User: The target is a Mycobacteriaceae ANTAR domain-containing protein.

Target sequence: MQSERQRMAIPCQDPSHTKTEADAVYEFGVNRAIIEQAKGMLMFVYGIDPDEAFDRLREQSQQNNVKLRLIAKQVLSDLVELARTSSPARRMEHDLLLRTAHQRISDAAARQQA

Starting minibinder: MSLKELVEKLIRMINEEEPQFSDEAKQLREAIEKLESGEISIDEFENQVEFVSYQIYDYMSIEMFEVIIKILVLI

Structure prediction before any mutation:
């Protein structure tokens, strides 16, 4: 389940506000988004779950003493570029999955209402 | 509050509110101890805080997030 209601964004940029806390909240959100995108790509490439995808990013960060966000950003960039050079036939299969996803959504909640 | 006090607070909150992340709480404990002994740098410690924070993000309370932000501001 998504816990987005727990998020407390402090977007206020009034001149009297200390930039340190507001900057930290903003940077955390930006960095998290990049990491989640990289996790999603690794999940696809390896057929692994989100925890294992995160573990792979963490291992590269720790082994090479590089910030996690920099590993994630580089992986994201590299995998996008790799996808641009991959075959059109593979992209057609993925497009079909995307376009038909609405057909595979479970109706269990609607049936349970009856 | 000191850095150590904030980290100890976060560890308590994880163990009390989200005990499925007790291993992550242990990682934070080891990290603060290593920072205090000089075994790791402040940059390495920050990375450990971020690993834990990103891993638990979808489960953390607003109060837990606020503690994390205060830690990140200090370091």
């Amino acid at each position: 389940m998504q816990s987005e209601r727990q998020r407390m964004a402090i977007p206020c940029q009034d001149p009297s506000h200390t930039k340190t806390e507001a900057d930290a909240v903003y940077e955390f959100g930006v960095n998290r988004a990049i990491i989640e995108q990289a996790k999603g790509m690794l999940m696809f490439v390896y057929g692994i779950d989100p925890d294992e995808a995160f573990d792979r990013l963490r291992e590269q960060s720790q082994q090479n003493n590089v910030k996690l966000r920099l590993i994630a950003k580089q992986v994201l960039s590299d995998l996008v570029e790799l996808a641009r050079t991959s075959s059109p036939a593979r992209r057609m299969e993925h497009d079909l999955l995307l376009r038909t996803a609405h057909q595979r959504i479970s109706d269990a909640a609607a049936r349970q209402q009856a | 509050m000191s850095l150590k006090e904030l980290v100890e607070k976060l560890i308590r909150m994880i163990n009390e509110e989200e005990p499925q992340f007790s291993d992550e709480a242990k990682q934070l404990r080891e990290a603060i101890e290593k920072l205090e002994s000089g075994e790791i740098s402040i940059d390495e410690f920050e990375n450990q805080v971020e690993f834990v924070s990103y891993q638990i993000y979808d489960y953390m309370s607003i109060e837990m997030f606020e503690v994390i932000i205060k830690i990140l501001v200090l370091i």

Expert: All structures and outcomes here are model predictions, so experiments could show something different.

User: What happens with Y54F, Q55K, F65Y and V73A?

Expert: On the binder's third helix, Y54 contacts target F28, R32, I35, F54 and L68, while Q55 touches target F54 and hydrogen-bonds to R58. On the fourth, F65 meets target V25 and F28, and V73 meets E21. The combination is predicted to be advantageous and becomes the parent. Binder F54 trades target L68 for N31, K55 forms a salt bridge with target D55, Y65 keeps only F28, and A73 adds a backbone hydrogen bond to K19. A more hydrophobic ring and a new charge pair may both help, though neither is isolated.

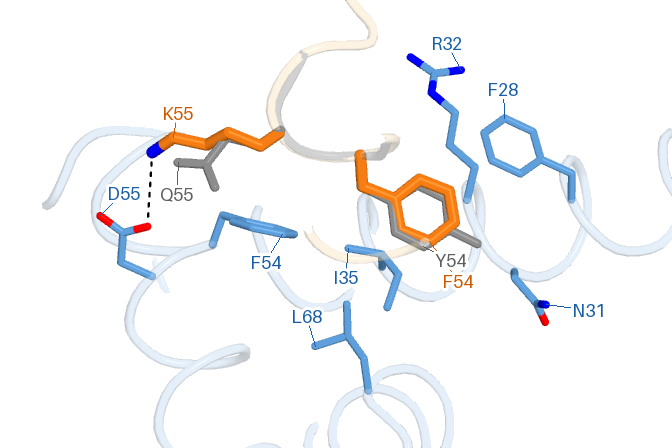
Y54F and Q55K near target F28, R32, F54 and D55, with the old binder laid onto the new pose, old side chains gray, new ones orange and target residues blue. Only one of the repeated predictions is pictured each time, with dashes for its possible hydrogen bonds; some don't hold up in repeat predictions, and the text doesn't count them.

User: How about K55D, Y65F and K70L?

Expert: Binder K55 pairs with target D55, Y65 rests against F28, and K70 against E21. This mutant is predicted to be damaging. The new residues at 65 and 70 keep those contacts, but the salt bridge disappears, plausibly because aspartate cannot pair with another acid.

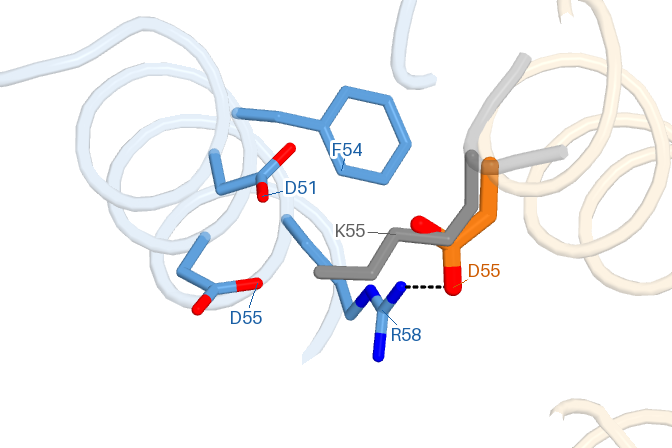
K55D beside target D51, F54, D55 and R58.

User: And N47Q, Y57E and A73R?

Expert: Binder N47 hydrogen-bonds to target S61 and the L68 backbone and touches K67. Y57 lies against target F28 and R32, and A73 by K19 and E21. Together the substitutions are predicted to be severely damaging. No reliable binding arrangement emerges, so contacts cannot show why.

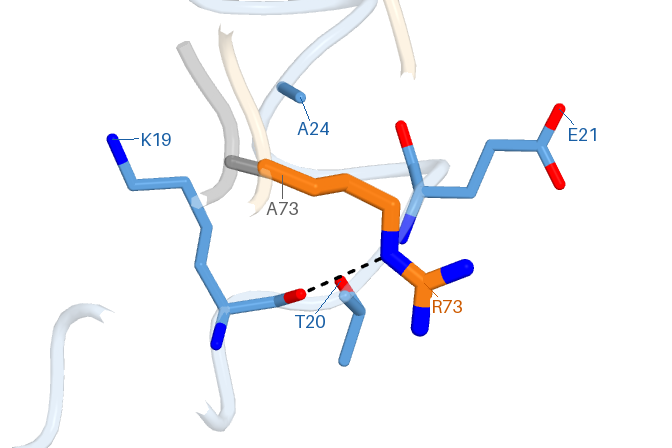
A73R with target K19, T20, E21 and A24.

User: What do Q27A, I69F and A73L do?

Expert: Q27, on the binder's second helix, hydrogen-bonds to target R58. I69 touches target E21, A24, V25 and F28, and A73 adjoins K19 and E21. The set is predicted to be highly damaging. Its placement is too uncertain to read, although larger side chains might crowd the target helix.

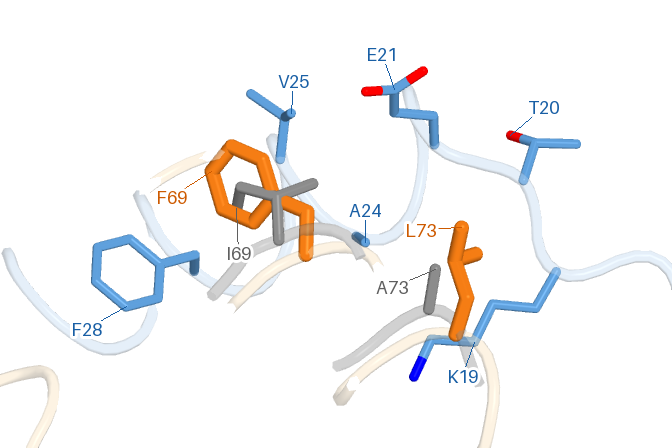
A73L and I69F near target E21, A24, V25 and F28.

User: What about S37L, D43W, N47H and D58W?

Expert: Binder S37 has no lasting target contact. D43 and D58 form salt bridges with target K67 and R32, and N47 bonds to S61 and L68. These changes are predicted to be very damaging. L37 stays uninvolved, W43 touches target K67, H47 touches V66 and K67, and W58 only grazes R32 and E36. Bulk probably cannot replace the lost salt bridges and hydrogen bonds.

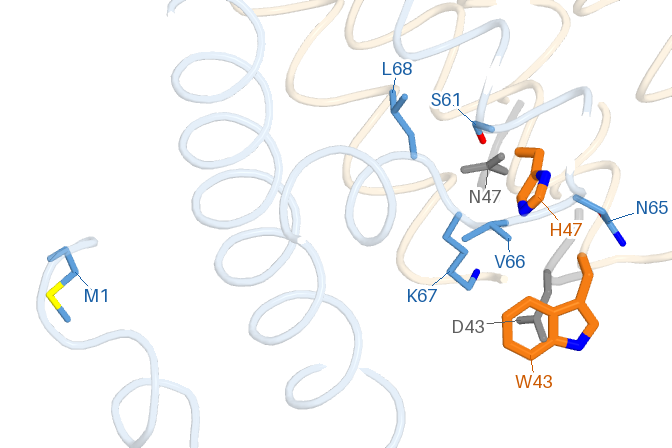
N47H and D43W by target S61, V66, K67 and L68.

User: How do N47D and I62E fare?

Expert: Binder N47 holds target S61, K67 and L68, whereas I62, on the fourth helix, has no regular partner. The pair is predicted to be advantageous, making this the parent. D47 exchanges the hydrogen bonds for a salt bridge with target K67, and E62 remains unengaged. The gain could come from that bridge or from an indirect effect of E62.

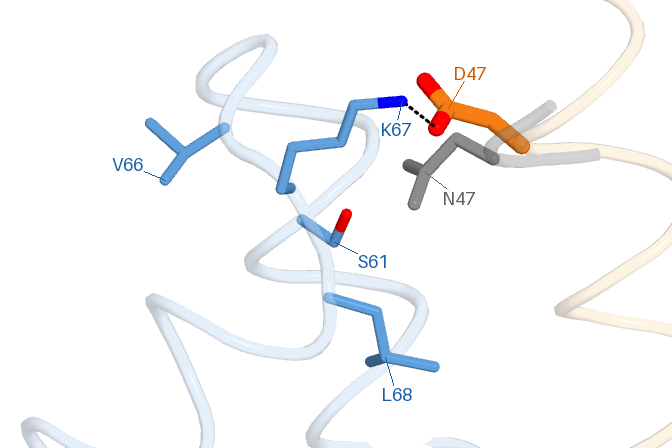
N47D with target S61, V66, K67 and L68.

User: What follows from K55E and L72M?

Expert: Binder K55 bridges to target D55, and L72 leans on F28. The substitutions are predicted to be damaging. E55 still touches target F54 but puts negative charge near D55, while M72 merely brushes A24. Repulsion and lost packing are both plausible causes.

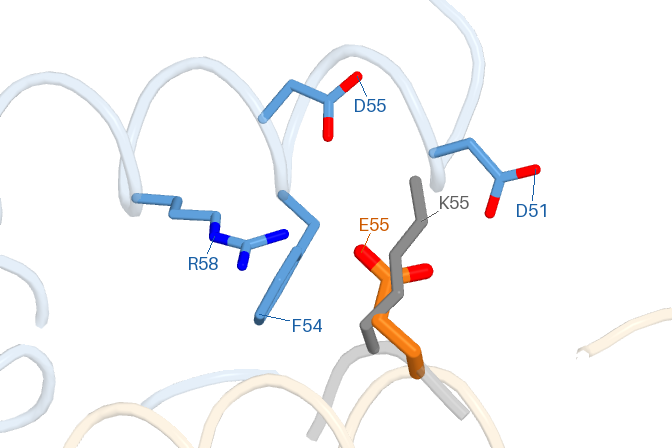
K55E beside target D51, F54, D55 and R58.

User: And F54V with I69S?

Expert: Binder F54 spans target F28, N31, R32, I35 and F54, and I69 covers A24, V25 and F28. This pairing is predicted to be strongly damaging. V54 reaches only target I35 and F54, S69 hardly meets A24 and V25, and binder K55 loses its bridge. The smaller side chains likely leave hydrophobic surface uncovered, which a new bridge from binder E50 to target R69 does not offset.

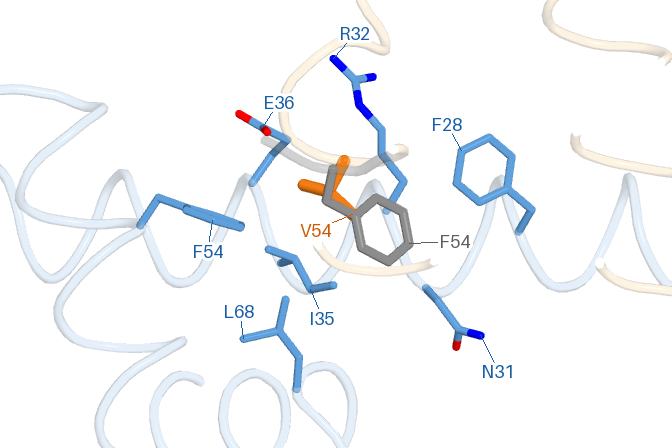
F54V amid target F28, N31, R32, I35 and F54.

User: What comes of F54L, Y65M and I68M?

Expert: Binder F54 fills the site around target F28 and I35, Y65 contacts F28, and I68 just skims it. The trio is predicted to be damaging. M68 now sits against target F28, but M65 and I69 lose it, and L54 misses N31 and I35. Leucine may cover this site less fully than a ring.

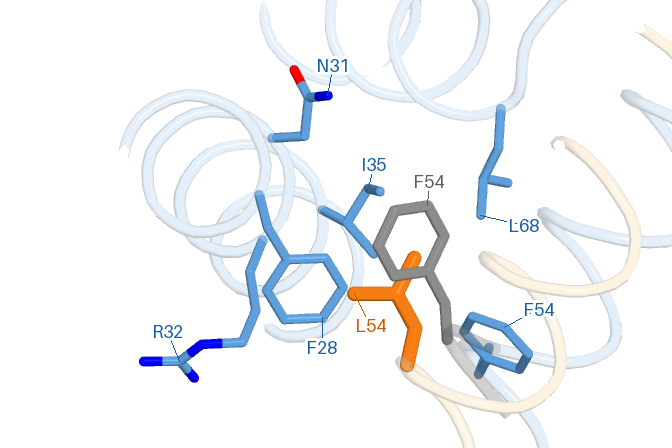
F54L amid target F28, N31, R32, I35 and F54.

User: How about Y57D, Y65V and L72Y?

Expert: All three original residues touch target F28, and Y57 also meets R32. Replacing them this way is predicted to be severely damaging. The binder shifts, with V65 keeping target F28 while binder S53 and F54 lose it, and Y72 only brushes A24. D57 bridges to target R32 but approaches the like-charged E36. Disrupted packing around F28 probably outweighs the bridge.

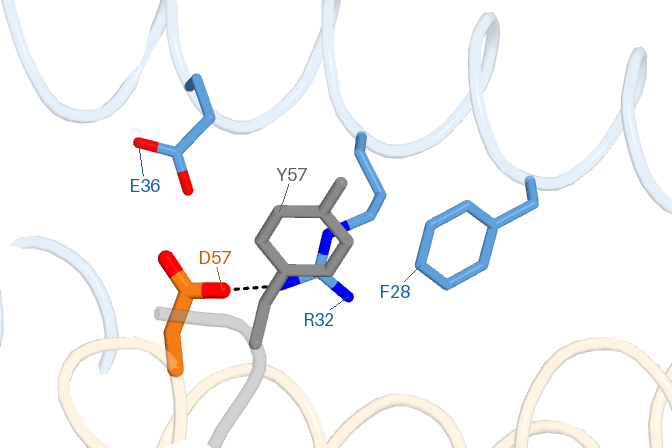
Y57D with target F28, R32 and E36.

User: What about F54A, I69T and L72H?

Expert: These binder positions share target F28, with F54 extending to N31, R32, I35 and F54, and I69 to A24 and V25. The mutant is predicted to be highly damaging. The binder moves, and A54 retains only target F54. T69 and H72 still touch F28, but smaller or more polar groups presumably bury it less well.

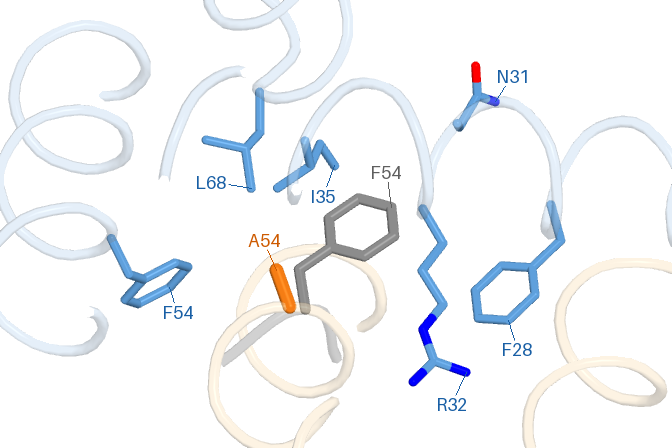
F54A amid target F28, N31, R32, I35 and F54.

User: And F54L with I69L?

Expert: Binder F54 reaches from target F28 to I35 and F54, while I69 lies across A24, V25 and F28. The two leucines are predicted to be very damaging. L54 again loses target N31 and I35, and L69 keeps only V25. Both remain hydrophobic, suggesting that shape matters too.

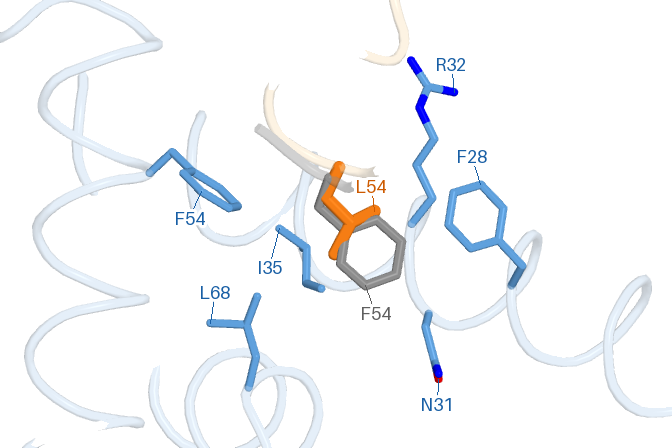
F54L near target F28, N31, R32, I35 and F54.

User: What happens with D47N, F51I and V67T?

Expert: Binder D47 pairs with target K67, and F51 contacts R58, S61, Q62 and L68. Binder V67 has no consistent partner. The combination is predicted to be advantageous and is the new parent. N47 regains its hydrogen bonds, I51 swaps target S61 for F54, and T67 stays uninvolved. Binder E44 also bonds to target N65, and E46 bridges to R69. Isoleucine may let this region settle more snugly, though its share of the gain is unknown.

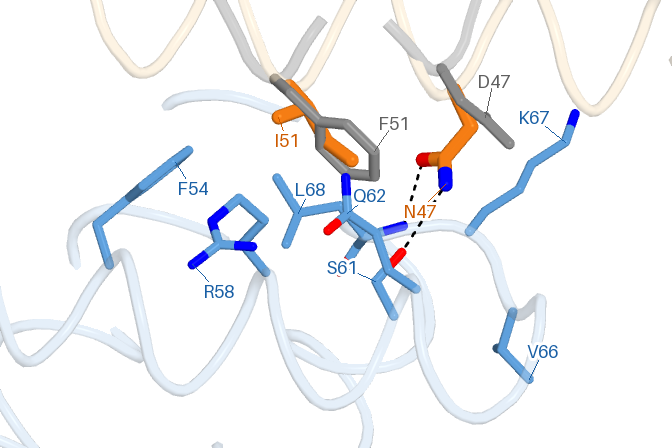
F51I and D47N by target F54, R58, S61, Q62, K67 and L68.

User: How do I51F, F54Y and A73V fare?

Expert: Binder I51 touches target F54, R58, Q62 and L68, binder F54 occupies the site by F28 and I35, and A73 meets T20 and E21. These reversions are predicted to be damaging. Y54 keeps the same partners, F51 trades target F54 for S61, V73 loses T20, and binder E44 releases N65. Such modest contact changes do not single out a cause.

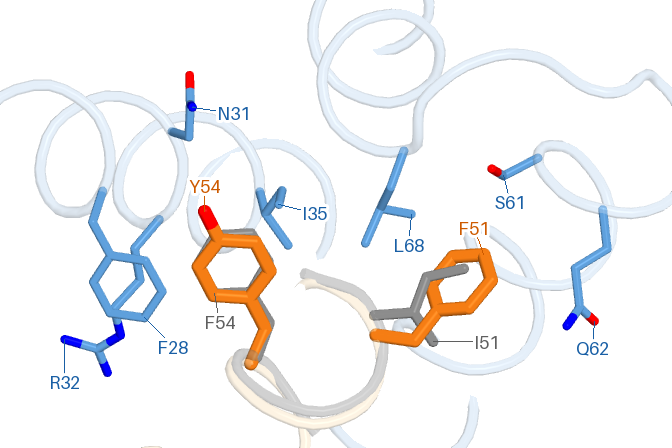
F54Y and I51F near target F28, R32, I35, S61, Q62 and L68.

User: What about N47D with I68A?

Expert: Binder N47 bonds to target S61 and L68, and I68 now rests on F28. This pair is predicted to be damaging. D47 bridges to target K67, but A68 loses contact, and binder E44 and E46 release N65 and R69. Since N47D also appears in an improved mutant, the cost may lie with I68A or depend on neighboring residues.

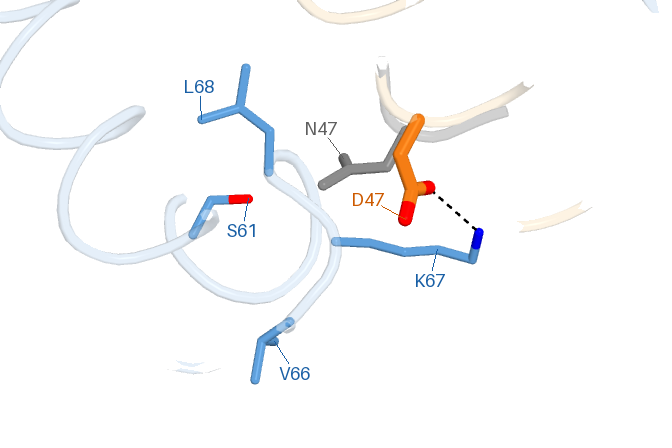
N47D beside target S61, V66, K67 and L68.

User: And I51Y, Y65Q and I69Q?

Expert: Binder I51 nestles among target F54, R58, Q62 and L68, Y65 touches F28, and I69 covers A24, V25 and F28. The substitutions are predicted to be strongly damaging. No dependable pose results, so blaming lost hydrophobic packing is only an inference.

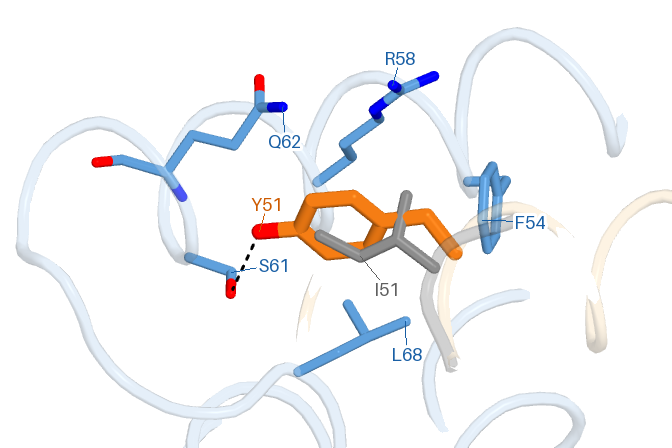
I51Y with target F54, R58, S61, Q62 and L68.

User: Which design is best overall, and what does this target want?

Expert: The best carries F51I, Y54F, Q55K, I62E, F65Y, V67T and V73A. It has a confidently modelled interface and is predicted to bind far better than the start.

Final sequence: MSLKELVEKLIRMINEEEPQFSDEAKQLREAIEKLESGEISIDEFENQVEIVSFKIYDYMSEEMYETIIKILALI

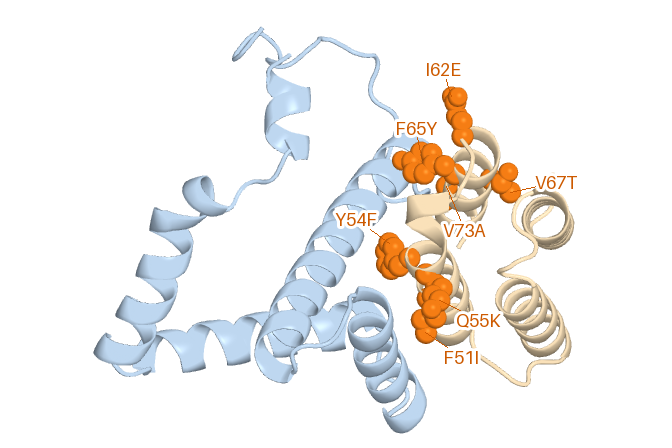
The final complex, with the target pale blue, the binder pale orange and side chains that differ from the start as orange spheres.

The predictions favor a hydrophobic cluster around target F28, built from binder F54, Y57, Y65, I68, I69 and L72. Position 54 appears to need an aromatic ring reaching target I35, and 69 an isoleucine lying across A24, V25 and F28. The best design also has isoleucine at 51, near target F54 and L68, and a small alanine at 73.

Around that core, they favor matched polar partners: binder K55 for target D55, D58 for R32, and acids at 43, 46 and 50 for K67 and R69. At 47, asparagine supplies hydrogen bonds, though aspartate can pair with target K67 instead.

They argue against smaller side chains at 54, replacing I69, acids at 55 or 57, tryptophan in place of the bridging aspartates, and bulk at 73. Every substitution comes with others, so these preferences for individual positions remain inferences.